Target, a DUF1817 domain-containing protein from Synechococcus elongatus: MPPTFASDQAWQAAEAVLQPSFIRLIDNLRQVLEASDWQHQVDQQLLWPEGTSDQEQQRWQDLELQLYRASEAEAPALEQELAALPTPQPVYTLQLDQGDRHHQFDLWELCWQLCCPAWQPSGDYDGQVDPVLLTPDGECDWDRLEIKTRQFVEQLLAQVNAASAPETVSDR

Starting binder, a nanobody: EVQLVESGGGLVQAGGSLRLSCVASGITANSDLMAWYRQPPGNERDWVATIFGKGSFQADSVKGRFTVSRDNAKNTLYLQMNSLEPEDTATYYCWDLAELIWGQGTLVTVSS

Predicted structure:
Amino acid sequence: MPPTFASDQAWQAAEAVLQPSFIRLIDNLRQVLEASDWQHQVDQQLLWPEGTSDQEQQRWQDLELQLYRASEAEAPALEQELAALPTPQPVYTLQLDQGDRHHQFDLWELCWQLCCPAWQPSGDYDGQVDPVLLTPDGECDWDRLEIKTRQFVEQLLAQVNAASAPETVSDR
Amino acid sequence: EVQLVESGGGLVQAGGSLRLSCVASGITANSDLMAWYRQPPGNERDWVATIFGKGSFQADSVKGRFTVSRDNAKNTLYLQMNSLEPEDTATYYCWDLAELIWGQGTLVTVSS
Repeated sequence: MPPTFASDQAWQAAEAVLQPSFIRLIDNLRQVLEASDWQHQVDQQLLWPEGTSDQEQQRWQDLELQLYRASEAEAPALEQELAALPTPQPVYTLQLDQGDRHHQFDLWELCWQLCCPAWQPSGDYDGQVDPVLLTPDGECDWDRLEIKTRQFVEQLLAQVNAASAPETVSDR
Repeated sequence: EVQLVESGGGLVQAGGSLRLSCVASGITANSDLMAWYRQPPGNERDWVATIFGKGSFQADSVKGRFTVSRDNAKNTLYLQMNSLEPEDTATYYCWDLAELIWGQGTLVTVSS
């Protein structure tokens, strides 16, 4: 579950840090993985609000594709139709492959692990972003973010390499 | 197959302006995150600016001078570059999160 932030101060800190953290996370993952033996790709899927029908999902996807190709004159009508439909949340899954070894990571979950040290996938906690990532003015400290992000990504790759070690030859 | 094609690079004097374009083709869905990177001669590729949902973000070195924007109807990402400095000389690349792909790059040279 995504982190929640109970106070206005916690929300302001999260707004300052979460998107910068995601930006630096994906760039550091790219650099480390390009230097590795892992094949990697990102899949995008849509998470629909509860109760969204298959027809609504299909219509939304059709309208999004039409909007990509729309002229400036056509776009407002398409945008109005989209606004009347449930809005999905994109889910980004990092896929890692090396021979028979396979790993998956939700990119937003990695971002929450990076910047919210107490966050757990089980939920049921009030989140706060790591205060080391904030300047005294409550803005994102991009230098400290870069250091923390690089260490996080390098540790993740080390865990992936260790967890993927072949355990048995006679699997089938 | 998705392709990103950058254009608009060239030679410009310091203090000048350029607008870079990145046209995406073959895309079947709108990407939530697109970015500009640059690779100065003899250096690594550096992050420049990102559109992420409705937000835009710029590296400190270009803040106030560069503006990233997006025209969804034309499937085009833009980088408006003002008050150019010689240290902005680089090959500029467009990048897309959903496909993890780069464009071929467009060279910007800023003369002193």

The site is mostly helical. Target Q19, P20, F22, I23 and I26 form a largely hydrophobic patch, with W108, W142 and the strand residues V42 and Y92 nearby. The nanobody covers it with its CDR loops and part of its framework, which also reaches target D27, R30 and Y68. Numbering is sequential along each chain and follows no antibody scheme. All structures and binding effects here are a computer model's presumably reasonable guesses, not measurements.

## Variant 1: positions 52 and 57

CDR2 receives F to V at position 52 and F to L at position 57. The variant's predicted grip on the target is far looser than before. Originally, F52 lies against target Q19, F22, I23 and W108, and F57 against target Q19, P20 and I23. The variant has no reliable pose, perhaps because two smaller side chains cannot cover this patch.

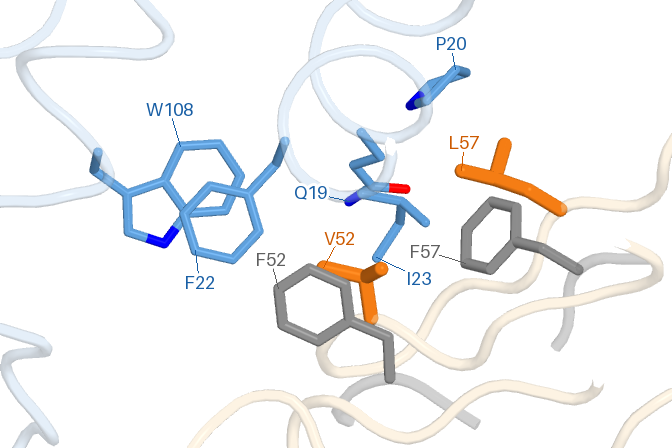
F to V at 52 and F to L at 57 near target Q19, P20, F22, I23 and W108, with old side chains gray, new ones orange and the target blue. These views use one predicted model apiece and draw its polar contacts as dashes; only those that persist from model to model count as bonds in the text.

## Variant 2: positions 50 and 52

The substitutions are T to D at position 50 and F to L at position 52, both in CDR2. Honestly, the prediction looks like a big step backward. Both original residues touch target I23, and the model cannot place the variant with confidence. Burying a carboxylate against isoleucine is a plausible cost, although the two changes cannot be separated.

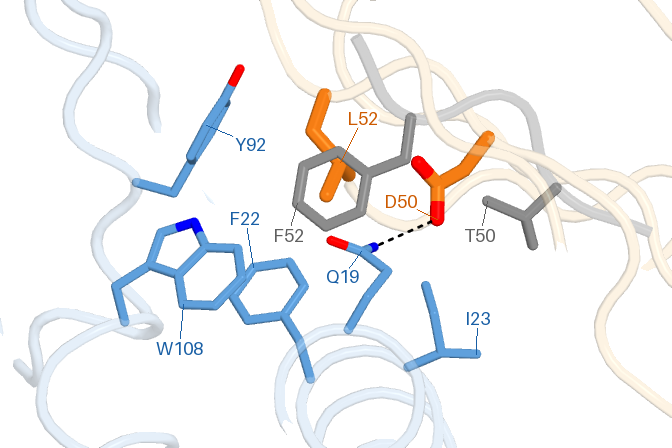
T to D at 50 and F to L at 52 near target Q19, F22, I23 and W108.

## Variant 3: positions 29 and 97

This variant has A to R at position 29 in CDR1 and L to F at position 97 in CDR3. What it does to predicted binding is improve it. Binder F97 keeps leucine's contacts with target F22, I26 and Y92 and adds V42 and L107, suggesting that the ring fills this hydrophobic pocket better. R29 grazes target Q44 and L65, where alanine had no lasting contact. Both substitutions are carried forward.

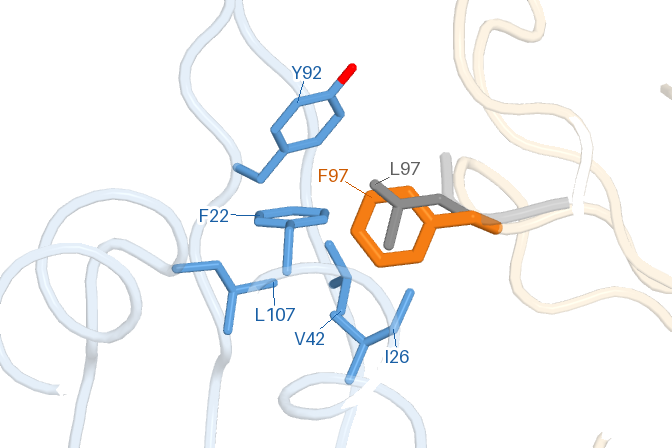
L to F at 97 among target F22, I26, V42, Y92 and L107.

## Variant 4: positions 28 and 97

With T to V at position 28 in CDR1 and F to M at position 97, affinity is expected to be lower than in the best design so far. Binder V28 rests on target Y68, whereas threonine only brushed L65. M97, however, gives up target V42 and L107, and framework W47 loses target R24. The reduced pocket coverage is a likely contributor.

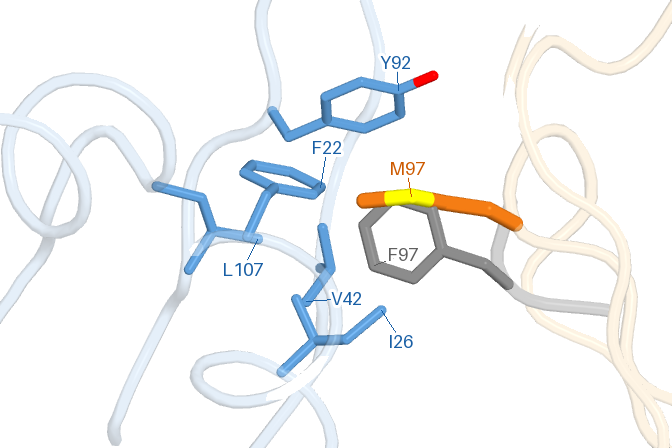
F to M at 97 among target F22, I26, V42, Y92 and L107.

## Variant 5: positions 28, 31 and 50

T to M at position 28, S to F at position 31 and T to L at position 50 probably make a much worse binder, the model predicts. Beforehand, CDR1 residues T28 and S31 skim target L65 and Y68, respectively, and T50 sits on target I23. No dependable pose remains. Every replacement is larger, so crowding is possible, but the contacts cannot locate the problem.

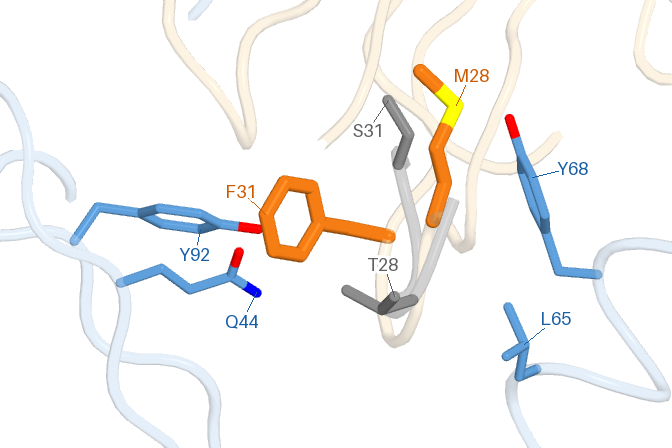
T to M at 28 and S to F at 31, laid onto the earlier design's pose near target Q44, L65, Y68 and Y92.

## Variant 6: positions 33 and 57

Next come L to W at position 33 in CDR1 and F to L at position 57. The modelled grip is far looser. Binder W33 keeps target F22 but trades I26 for I23, while L57 keeps target P20, I23 and W142 but loses Q19. The unchanged F52 also loses target F22 and W108, so the bulky tryptophan may be disturbing neighboring packing.

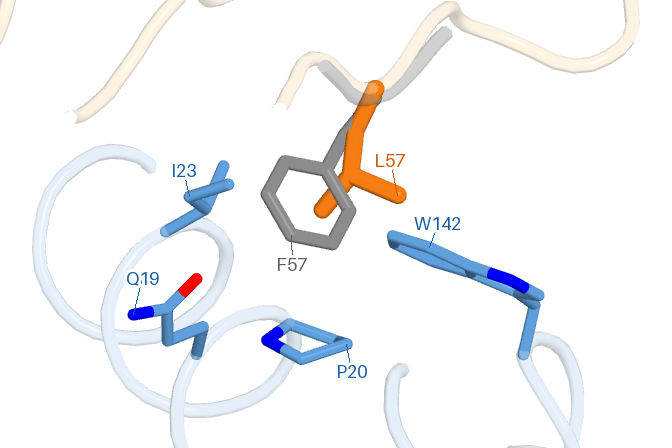
F to L at 57 near target Q19, P20, I23 and W142.

## Variant 7: positions 55 and 100

The pair is G to N at position 55 in CDR2 and L to Q at position 100 in CDR3. This looks like an improvement in predicted binding. Glycine had no stable target contact, but N55 hydrogen bonds to target Q19, whose amide can both donate and accept. Binder Q100 stays on target V42 and lets go of Q41. The new bond is an appealing explanation, though either change may help. Both are kept.

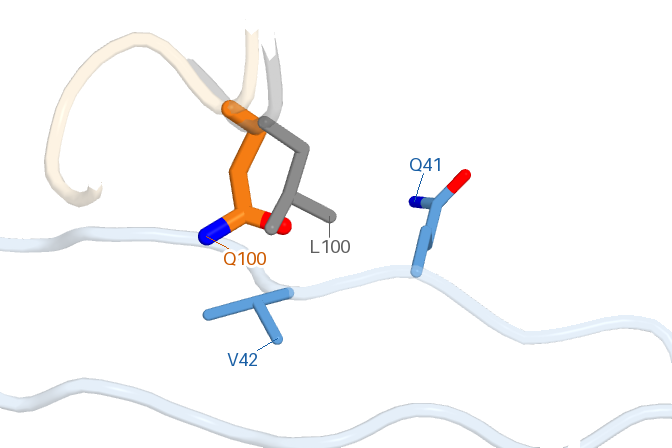
L to Q at 100 beside target Q41 and V42.

## Variant 8: positions 30 and 57

Here the binder takes N to I at position 30 in CDR1 and F to H at position 57. The computed effect on binding is essentially nothing. H57 preserves phenylalanine's packing and adds a hydrogen bond to target Q19, so a polar ring appears to fit. I30 stays on target Y68 and exchanges asparagine's bond to target E64 for a backbone bond to Y68. Binder T28 and N72 gain backbone bonds to target R69 and Y68, while R29 loses a bond to target Q44. Gains and losses may cancel, and neither substitution is kept.

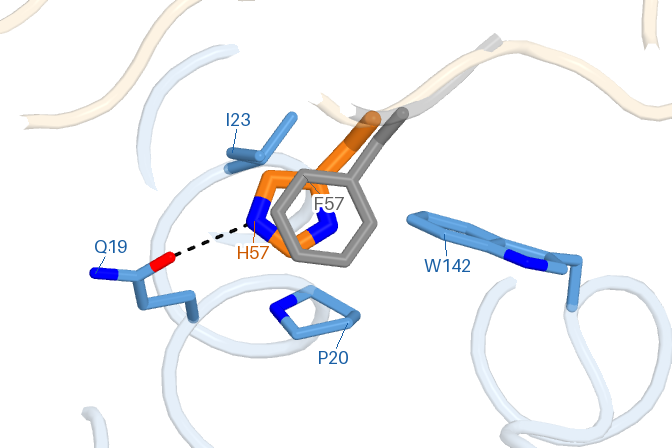
F to H at 57 near target Q19, P20, I23 and W142.

## Variant 9: positions 28, 30 and 95

Once T to E at position 28, N to M at position 30 and W to M at position 95 are in the sequence, predicted affinity is higher. Binder E28 lies against target L65 and makes a backbone hydrogen bond to R69, where threonine had no steady contact. M30 replaces asparagine's bond to target E64 and packing on Y68 with a backbone bond to Y68. Binder R29 leaves target Q44, packs against Y68 and now forms a salt bridge with E64, and framework N75 also bonds to target Y68.

There are losses too: position 95 in CDR3 no longer reaches target I26, and binder Y37 loses its bond to target D27. Better seating of CDR1 may outweigh these. All three substitutions go forward.

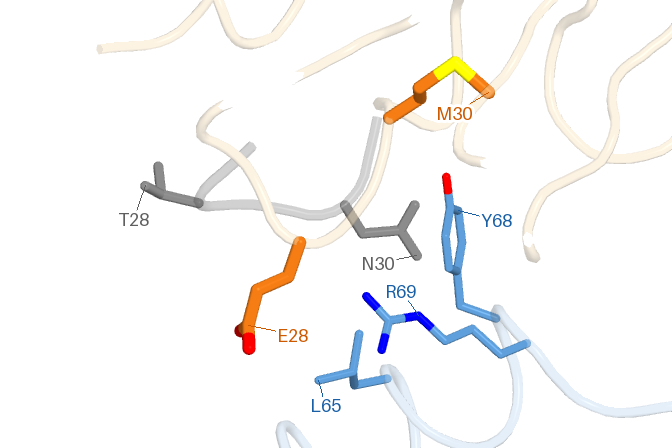
T to E at 28 and N to M at 30 near target L65, Y68 and R69, with the old binder laid onto the new pose.

## Variant 10: positions 29, 52 and 57

R to I at position 29, F to E at position 52 and F to L at position 57 give what is predicted to be a much worse binder. The model finds no convincing pose. Isoleucine cannot keep the salt bridge to target E64, both rings over target I23 are gone, and glutamate brings charge to a hydrophobic patch. Any of these could contribute.

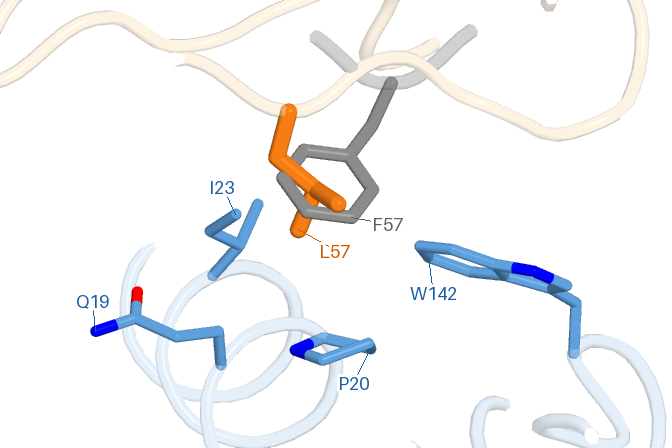
F to L at 57 near target Q19, P20, I23 and W142.

## Variant 11: positions 29 and 54

With R to I at position 29 and K to R at position 54 in CDR2, the predicted grip is far looser. Neither residue at 54 has a persistent target contact, which points toward position 29. Arginine pairs with target E64 and lies along L65 and Y68, whereas isoleucine only grazes Y68. Binder E28 also loses target L65 and R69, suggesting that R29 helps hold the loop in place.

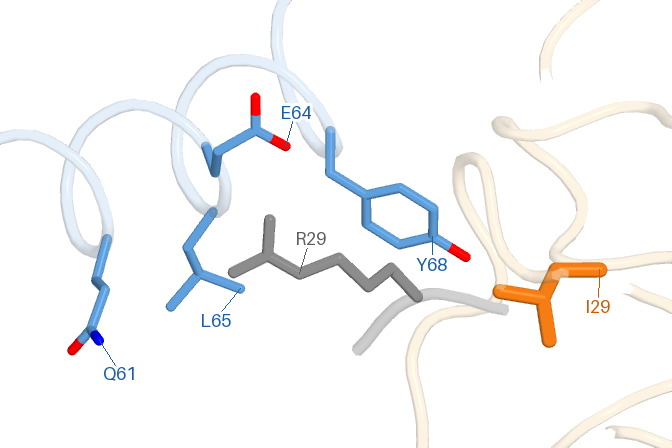
R to I at 29 near target Q61, E64, L65 and Y68.

## Variant 12: positions 52 and 97

F to T at position 52 with F to K at position 97 looks, in the model, like a large step backward. Binder F52 had covered target Q19, F22, I23 and W108, and F97 target F22, I26, Y92 and L107. The variant has no trustworthy pose. Threonine offers little surface, and lysine would probably be costly to bury in the pocket.

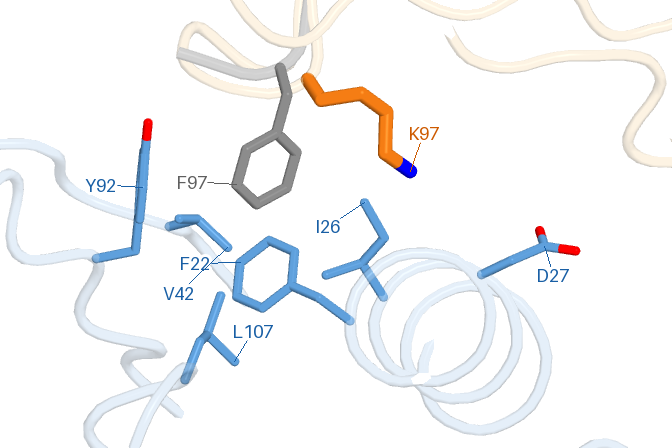
F to K at 97, laid onto the earlier design's pose near target F22, I26, V42, Y92 and L107.

## Variant 13: positions 50 and 57

What T to L at position 50 and F to I at position 57 do to predicted binding is reduce it sharply. Binder L50 still touches target I23, but I57 loses target Q19 and P20, keeping I23 and W142. The framework contacts change as well: Y37 gains bonds to target D27 and R30, while R45 loses its backbone bond to target R30 and W47 leaves target I23. The new bonds apparently cannot offset the disrupted packing.

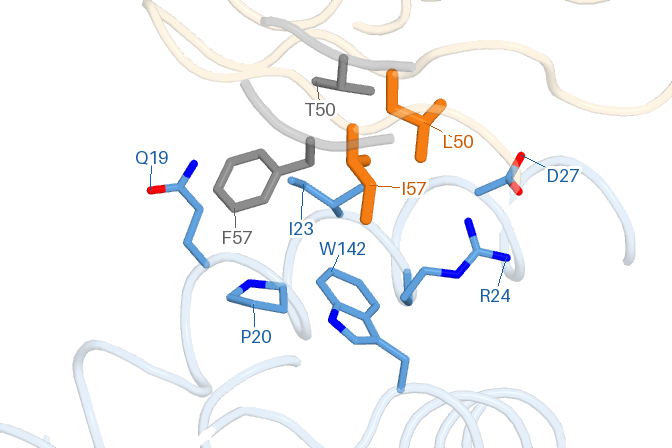
T to L at 50 and F to I at 57 near target Q19, P20, I23 and W142.

## Variant 14: positions 29 and 98

After R to S at position 29 and A to F at position 98 in CDR3, expected affinity is lower. Binder F98 rests on target V42 and Y92, where alanine merely brushed Q44 and Y92. S29 retains target Y68 but loses E64 and L65. Elsewhere, binder K63 gains a salt bridge to target E139, while L33, R45 and W47 lose contacts. The added ring seems insufficient to compensate.

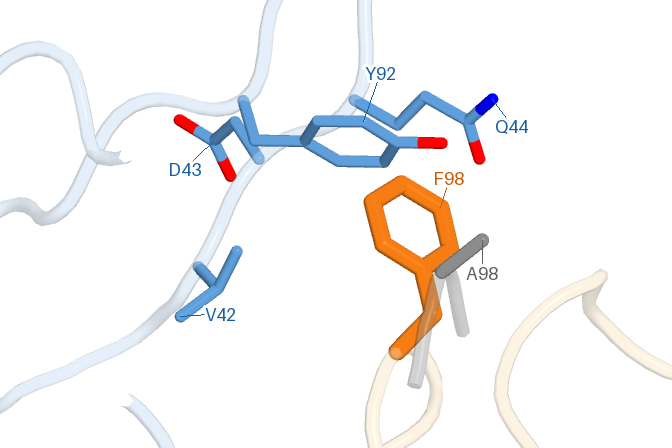
A to F at 98 near target V42, Q44 and Y92.

## Variant 15: positions 52 and 57

F to L at position 52 with F to Y at position 57 is probably a neutral change, by prediction. Binder L52 keeps only target Q19, losing F22, I23 and W108. Y57 retains all of phenylalanine's packing and adds a hydrogen bond to target Q19, which may compensate. A ring at 52 is therefore dispensable in at least this setting. The best design so far stands.

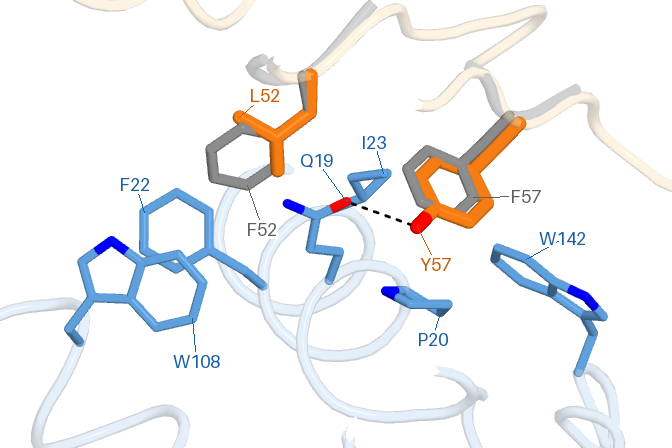
F to L at 52 and F to Y at 57 near target Q19, P20, F22, I23, W108 and W142.

## Variant 16: positions 29 and 100

With R to L at position 29 and Q to L at position 100, the computed grip is looser. Binder L29 preserves packing on target L65 and Y68 but cannot pair with E64, suggesting that arginine's charge matters. L100 keeps target V42 and regains Q41, while binder L33 and W47 lose target I26 and R24. The reversal at 100 may share responsibility, and neither change is kept.

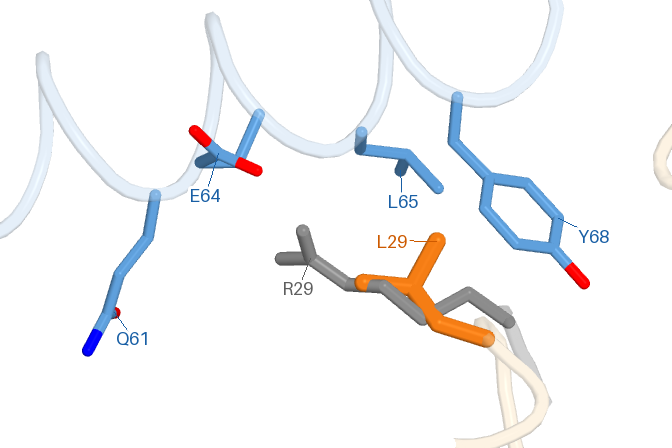
R to L at 29 near target Q61, E64, L65 and Y68.

## The resulting design and its site

The best design overall is variant 9, which carries E28, R29, M30, N55, M95, F97 and Q100. It has a confidently modelled interface and is predicted to bind far better than the start.

Final sequence: EVQLVESGGGLVQAGGSLRLSCVASGIERMSDLMAWYRQPPGNERDWVATIFGKNSFQADSVKGRFTVSRDNAKNTLYLQMNSLEPEDTATYYCMDFAEQIWGQGTLVTVSS

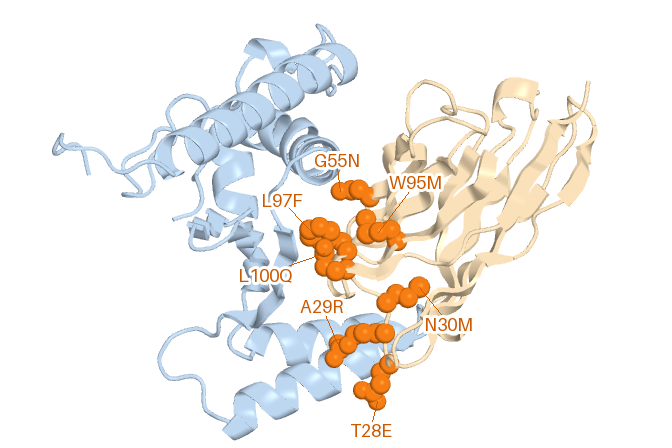
The final complex, with the target pale blue, the binder pale orange and side chains that differ from the start as orange spheres.

Because substitutions always come in groups, individual preferences are inferences. The predictions favor hydrophobic cover over target F22, I23 and I26, with phenylalanine at binder position 97 reaching Y92 and L107, and phenylalanine at 52, although leucine is tolerated alongside Y57. Position 57 appears to want a flat ring, whether F, H or Y, over target Q19, P20, I23 and W142. Binder L33, T50 and framework W47 complete this core.

At the edges, the predictions favor asparagine at 55 bonding to target Q19, and arginine at 29 pairing with target E64 while lying along L65 and Y68. Binder E28, M30, N72 and N75 add hydrogen bonds around target Y68 and R69.

The changes to avoid are those recurring in variants with weaker predicted binding: replacing R29 or F97, an aliphatic residue at 57, leucine at 50, and charge in the core at 50, 52 or 97.